Student: The target is large ribosomal subunit protein bL21 from Spirochaetota.

Target sequence: MYALVEILGKQYKAVEGQTIQVDLINKMEEGSSLEYATVLAVVDENSAKFGTPYIADAKVKVTYVGDKKGDKIRVFKYEKRKGYRRTQGHRQRYSLITIDQIIA

Starting nanobody sequence: QVQLQESGGGLVQAGGSLRLSCAASGFTGTFDRMGWYRQAPGKEREFVAAILRSGKETYADSVKGRFTISRDNAKNTVYLQMNSLKPEDTAVYYCAAESYSDSDYNEYWGQGTQVTVSS

Co-folded model of the target and the binder:
């Protein structure tokens, strides 16, 4: 069983007990609980429910476990010294949440 | 190389108790999350319990009140105390540990230990 849940405008597949990477949520303390009622679908082995756009009374409960940075991307920057080009490292920040429960 | 080793599985009658242990080796530091998952034959793996570095515990609804998770950070070990066992608790139990930092997310799994609850 999994749910399709919308978090900060993006869709994620939620499976109970999994940790997923989502767009950065404002600073939270480790262990904080969150709920999302923005459940687009719940898919089971034998059935599927779809919302219009959200399934009534459905929610996904999660625990915030921390933040992480994504892979380095290079930001091009011209350096006048010896005509060298120089790149600066930049990493997009993300949050990690654990899917505790899917209520359908 | 990080390795997780489960122990404590076995055969027990319904209503009985077992205590699972999972010791990590090859990891320096403290895991951010450690937990237990189980898989019965022909079913998908399911979440059982987890404990964060902070000590916050999370349980699947099917085991709340019967199972207790704990950890010993000095030994890099996580425990699952399973009381009031039911035949439906029969599964292979897997230990999992997660570490994450500014640059990396790593997930580690044990090989599993069989728990069989007879009626």
């Amino acid at each position: 069983m999994y749910a399709l849940v919308e978090i900060l405008g993006k869709q994620y597949k939620a499976v109970e007990g999994q940790t997923i990477q989502v767009d950065l949520i404002n600073k939270m303390e480790e262990g904080s609980s969150l709920e999302y009622a923005t459940v687009l679908a719940v898919v089971d082995e034998n059935s599927a429910k779809f919302g219009t756009p959200y399934i009534a009374d459905a929610k996904v409960k999660v625990t915030y476990v921390g933040d992480k940075k994504g892979d380095k991307i290079r930001v091009f920057k011209y350096e006048k010294r010896k005509g060298y080009r120089r790149t600066q490292g930049h990493r997009q920040r993300y949050s990690l949440i654990t899917i505790d429960q899917i209520i359908a | 190389q990080v390795q997780l080793q489960e122990s404590g599985g076995g055969l027990v009658q319904a209503g009985g108790s077992l205590r699972l242990s999972c010791a990590a080796s090859g990891f320096t530091g403290t895991f951010d999350r450690m937990g237990w998952y189980r898989q019965a034959p022909g079913k998908e793996r399911e979440f059982v319990a987890a404990i964060l570095r902070s000590g916050k515990e999370t349980y699947a609804d099917s085991v709340k009140g019967r199972f207790t998770i704990s950890r010993d950070n000095a030994k890099n070990t996580v425990y699952l105390q399973m009381n009031s066992l039911k035949p439906e608790d029969t599964a292979v139990y897997y230990c999992a540990a997660e570490s994450y930092s500014d640059s990396d997310y790593n997930e580690y799994w044990g090989q599993g230990t069989q728990v069989t609850v007879s009626s």

Tutor: Every structure here is computed, and every binding outcome is inferred from those structures rather than measured.

Student: Numbering each chain sequentially, what does K56Y in the binder's CDR2 do?

Tutor: It is predicted to weaken binding. K56 hydrogen bonds to target S33 and the backbone of G31, and lies against G31 and T63. With tyrosine, the binder cannot be placed reliably, perhaps because a rigid ring cannot follow lysine's path. The start remains the running best.

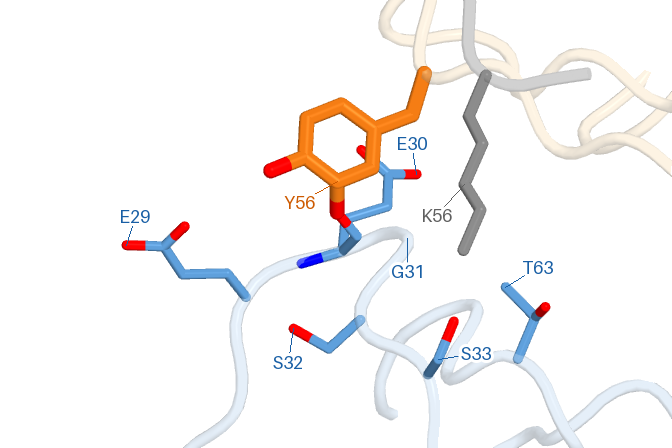
K56Y near target G31, S33 and T63, with the old side chain gray, the new one orange and target residues blue. Only one of the repeated predictions is pictured each time, with dashes for its possible hydrogen bonds; only those that persist from model to model count as bonds in the text.

Student: What about R33K in CDR1?

Tutor: This mutation is predicted to be damaging. Binder R33 rests against target T98, and the lysine design has no dependable bound arrangement. Both residues are positive, so arginine's reach or flat guanidinium group may matter beyond its charge.

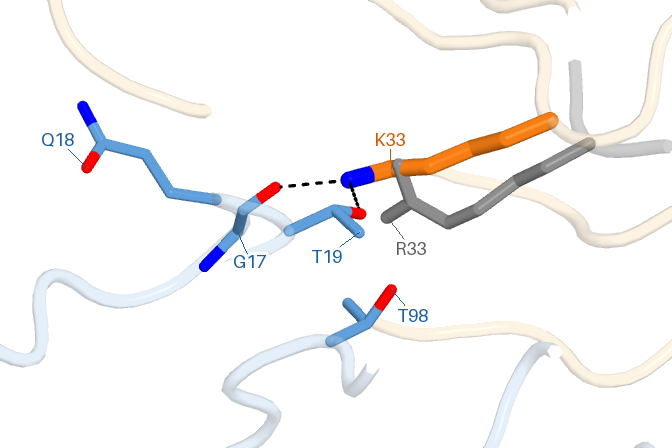
R33K beside target G17, T19 and T98.

Student: How does K56L fare?

Tutor: Binding is predicted to weaken. Leucine's side chain cannot make lysine's hydrogen bonds to target G31 and S33. That is a plausible cause, though the new complex is too uncertain to show where leucine sits.

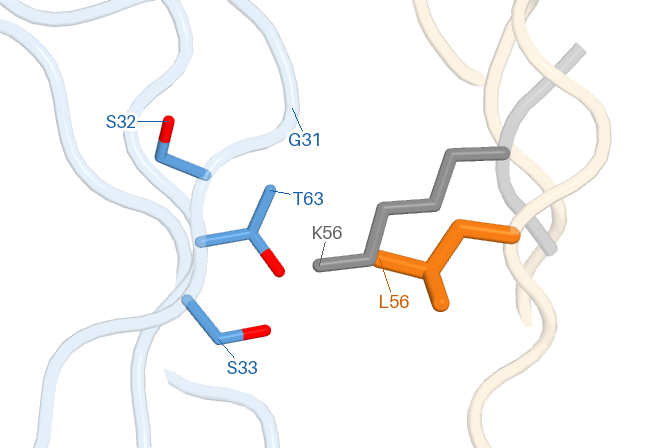
K56L near target G31, S33 and T63.

Student: And L52K, also in CDR2?

Tutor: It is predicted to be damaging. Binder L52 lies against target E30, so a lysine might seem to offer a salt bridge. Yet no trustworthy placement emerges, and the contacts do not explain why. A nearby opposite charge does not guarantee a useful pair.

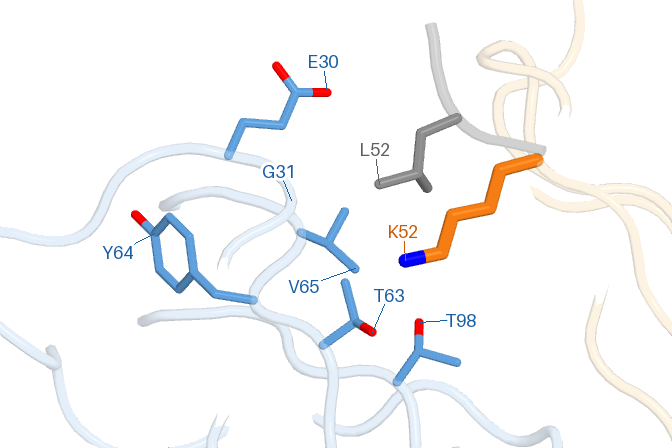
L52K among target E30, G31, T63 and V65.

Student: What happens with S54Y and T58N together in CDR2?

Tutor: The pair is predicted to weaken binding, so the start is still the running best. Binder S54 only grazes target E30, while binder T58 sits against target D100. The new contacts are unresolved. Losing threonine's branched shape could hurt, but the two mutations cannot be separated here.

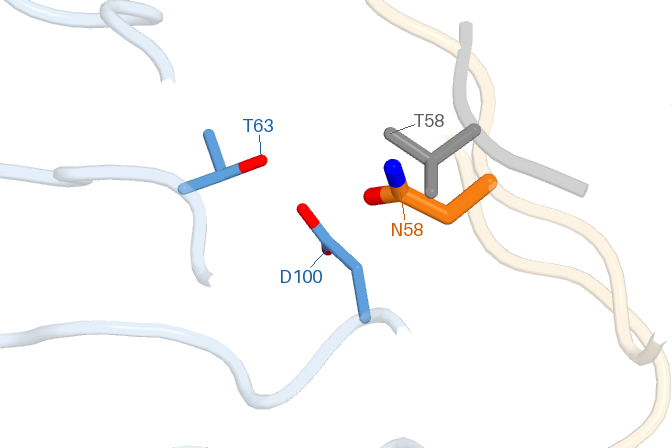
T58N beside target T63 and D100.

Student: What about D32N in CDR1 with S103E in CDR3?

Tutor: This design is predicted to strengthen binding and becomes the running best. Binder S103 only brushes target K68, K69 and R91, whereas the longer, negative glutamate forms a salt bridge with R91. Binder position 32 stays at the fringe of target E30, where removing a negative charge may ease repulsion. Meanwhile, E30 gains a salt bridge with binder R53 and loses its close contact with binder L52. Either mutation could contribute, and both carry forward.

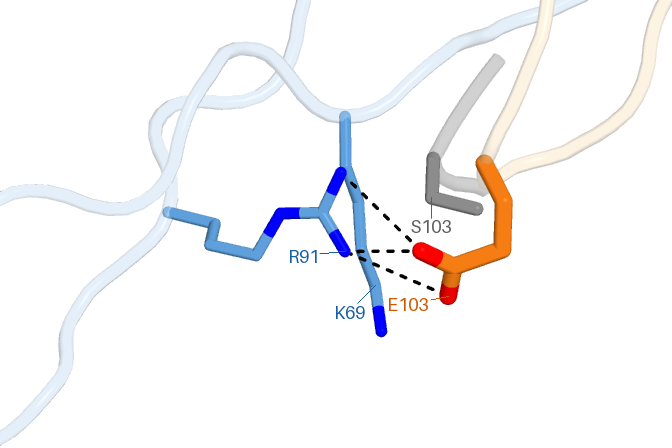
S103E with target K69 and R91.

Student: How does the binder respond to T58Y with E107K?

Tutor: Binding is predicted to weaken greatly. T58 in CDR2 contacts target D100, while E107 in CDR3 has no consistent partner, and the mutated binder has no reliable placement. Tyrosine may crowd the site, or the charge reversal may disturb CDR3. Neither mutation is kept.

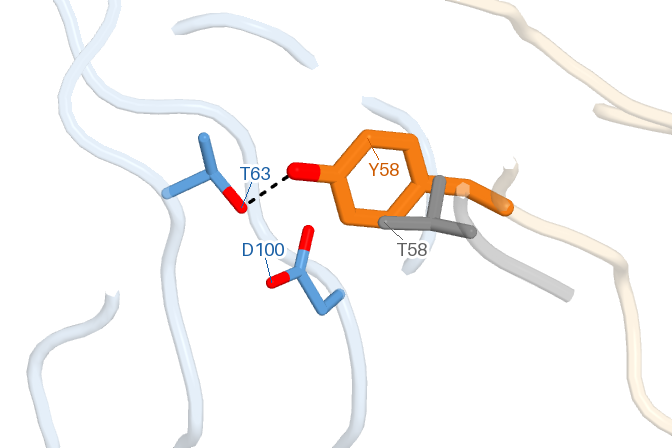
T58Y beside target T63 and D100.

Student: What does L52N do?

Tutor: It is predicted to be advantageous and joins the running best. By this point binder L52 only skims target E30, G31, T63 and V65, and asparagine makes no lasting contact. The benefit seems indirect: binder K56 gives up its G31 contacts and its packing against T63 for a salt bridge with target D100, and binder Y105 gains contact with target L96. Replacing a poorly packed leucine with a compact, neutral residue may let its neighbours settle differently.

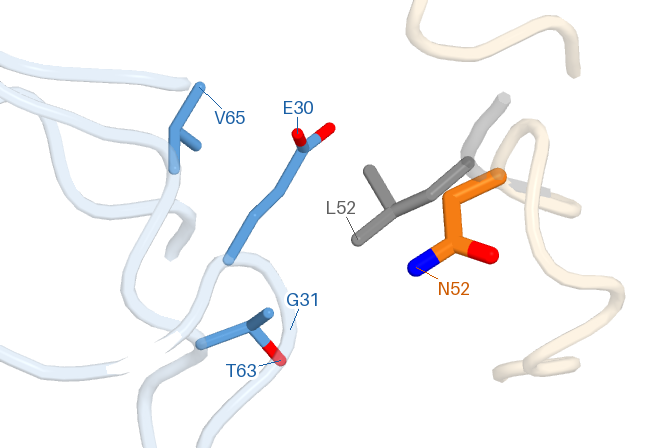
L52N near target E30, G31, T63 and V65.

Student: And D102K with E103D in CDR3?

Tutor: Together they are predicted to weaken binding. Binder D102 shares a backbone-to-backbone hydrogen bond with target K69, which K102 does not keep. Binder E103 forms salt bridges with target K69 and R91, while D103 merely rests against target K68. Shortening one acid and making the other positive both seem ill suited to this basic patch, though their shares are unknown.

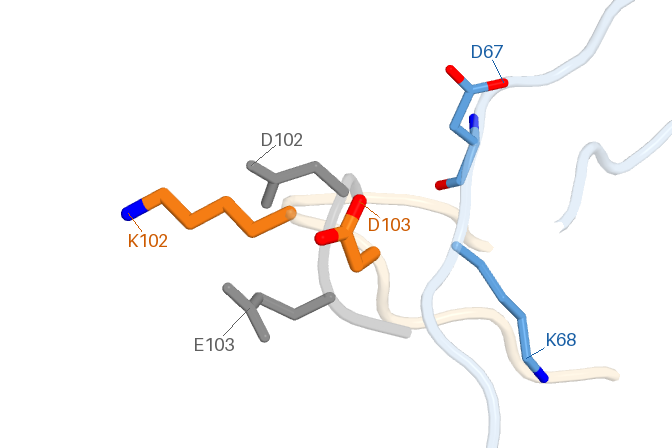
D102K and E103D near target D67 and K68, with the old binder overlaid on the new pose.

Student: What comes of N32W and R33Y in CDR1?

Tutor: They are predicted to be damaging. In the running best, N32 hydrogen bonds to target E30, and R33 to the backbone of target G17. Tryptophan instead lies across target E30, G31 and V65, and tyrosine keeps only the contact with target T98. The added aromatic surface apparently does not repay the lost hydrogen bonds.

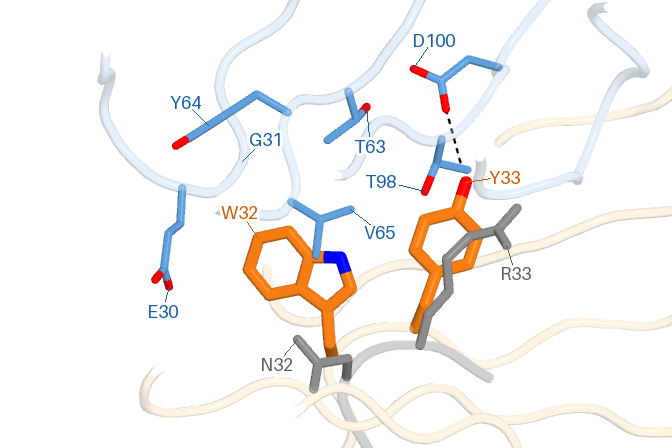
N32W and R33Y with target E30, G31, V65 and T98.

Student: What about N32D in CDR1 with Y105K in CDR3?

Tutor: This design is predicted to be severely damaging. Binder N32 hydrogen bonds to target E30, and binder Y105 lies against target T19, K68 and L96. The new complex is too uncertain to read, but aspartate would return a negative charge beside E30, and lysine would trade a broad ring for a positive charge near K68. Either could be responsible.

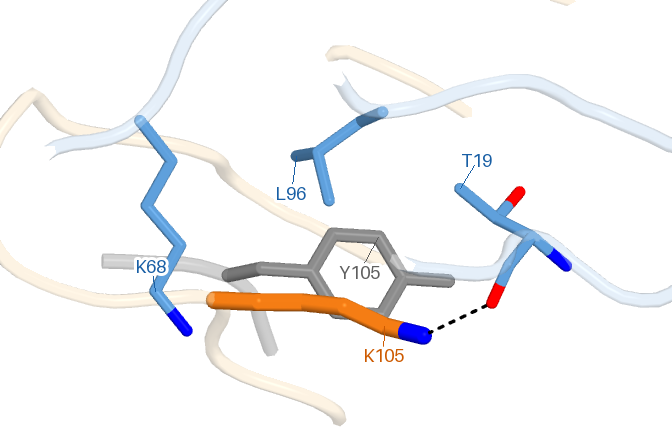
Y105K beside target T19, K68 and L96.

Student: How about R53S with S54Y in CDR2?

Tutor: This pair is predicted to strengthen binding, and both mutations enter the running best. Binder position 53 loses its salt bridge with target E30, but position 54, previously without a regular partner, now lays a ring against target E30 and G31. Glycine leaves its backbone accessible to a flat side chain, and that contact may outweigh the lost charge pair. S54Y also appears in the unfavourable design with T58N, so the accompanying changes seem to matter.

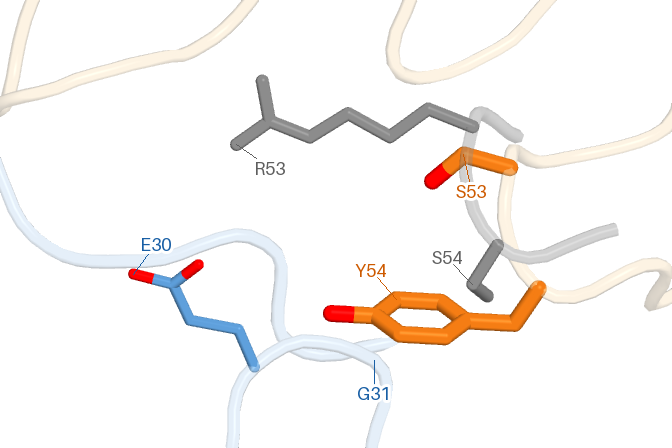
R53S and S54Y beside target E30 and G31.

Student: What does Y54R do there?

Tutor: It is predicted to weaken binding sharply. The ring covering target E30 and G31 is gone, and the binder no longer settles in a dependable position. Arginine could in principle pair with E30, so the result suggests that this spot values ring packing over charge.

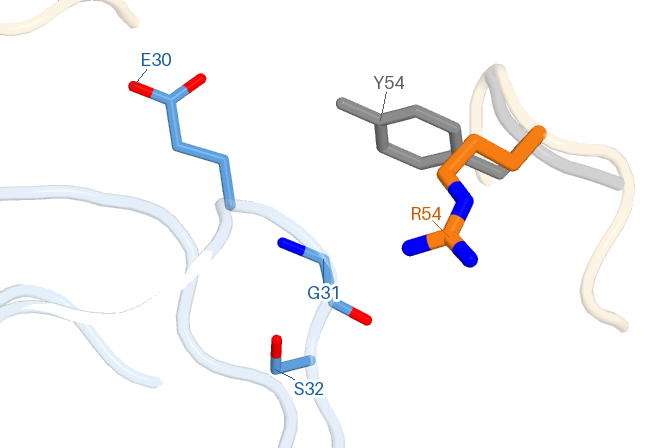
Y54R near target E30, G31 and S32, with the variant overlaid on the earlier design's pose.

Student: And K56R with E103S?

Tutor: The combination is predicted to be highly damaging. Binder R56 keeps lysine's hydrogen bonds to target S33 and T63 and its salt bridge with target D100. In the running best, E103 lies against target D67 and K68, hydrogen bonds to the K69 backbone and now pairs with R93, whereas serine only grazes D67, K68 and K69. Losing glutamate is the likelier cause, although neither mutation is tested alone.

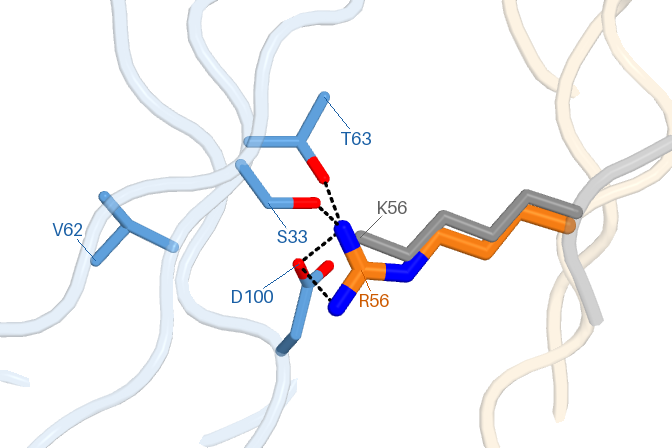
K56R with target S33, T63 and D100.

Student: What happens with R33Q in CDR1 and Y100G in CDR3?

Tutor: Binding is predicted to weaken greatly. Binder R33 contacts target G17 and T98, while binder Y100 covers target V65, G66, D67 and L96 and hydrogen bonds to the D67 backbone. The new contacts cannot be established. Glycine removes the whole ring and may loosen the loop, and glutamine lacks arginine's length and charge, so both could hurt.

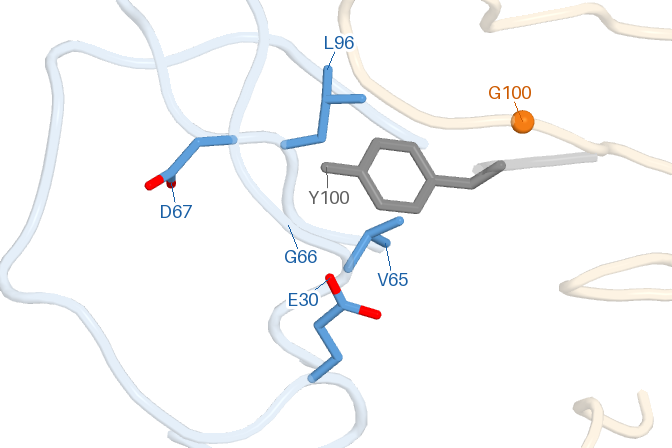
Y100G near target V65, G66, D67 and L96, with the variant overlaid on the earlier design's pose.

Student: How do R33K and Y54F fare together?

Tutor: They are predicted to be strongly damaging, and the contacts do not explain it. Binder K33 keeps the backbone hydrogen bond to target G17 and the contact with T98, even adding a hydrogen bond to T19. Binder F54 covers target E30 and G31 as tyrosine does. R33K alone is unfavourable in the starting design, which casts suspicion on it, but the lost hydroxyl may also count.

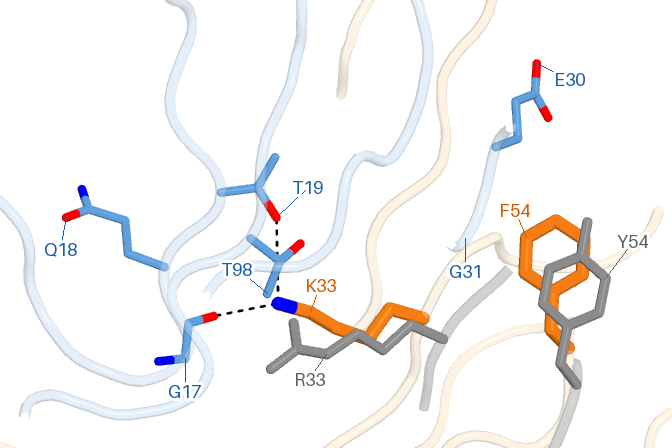
R33K and Y54F with target G17, T19, E30, G31 and T98.

Student: Which design is best overall?

Tutor: The one carrying D32N, L52N, R53S, S54Y and S103E. It is predicted to bind far better than the start, with moderate confidence in its modelled interface.

Final sequence: QVQLQESGGGLVQAGGSLRLSCAASGFTGTFNRMGWYRQAPGKEREFVAAINSYGKETYADSVKGRFTISRDNAKNTVYLQMNSLKPEDTAVYYCAAESYSDEDYNEYWGQGTQVTVSS

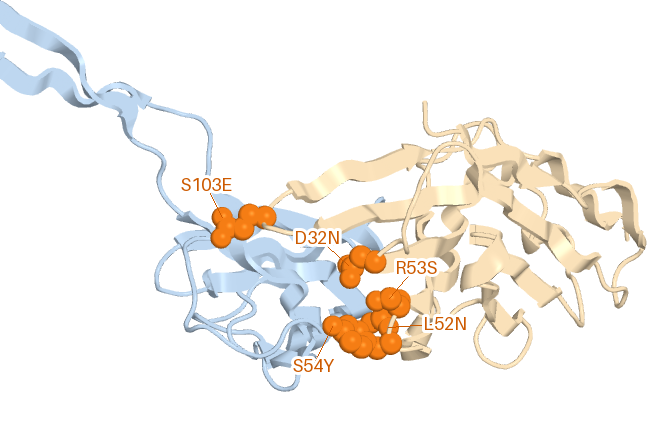
The whole final complex, with the target pale blue, the binder pale orange and side chains that differ from the start as orange spheres.

Student: What does this target want from a binder?

Tutor: The predictions favour rings laid along its surface: binder Y100 over target V65 to D67 and L96, binder Y105 against target T19 and L96, and binder Y54, alongside S53, over target E30 and G31. Framework Y37 and F47 cover target G17, and binder E98 hydrogen bonds to target T19, though none of those three is varied.

They also favour long charged side chains at particular binder positions: arginine at 33 for target G17 and T98, lysine at 56 for target S33, T63 and D100, and glutamate at 103 for the basic patch around target K69. Compact, neutral polar residues seem to suit binder positions 32, 52 and 58.

They argue against removing the rings, shortening binder E103, replacing binder R33 even with lysine, putting leucine or tyrosine at 56, or adding a positive charge at 52 or 54 simply because target E30 is near.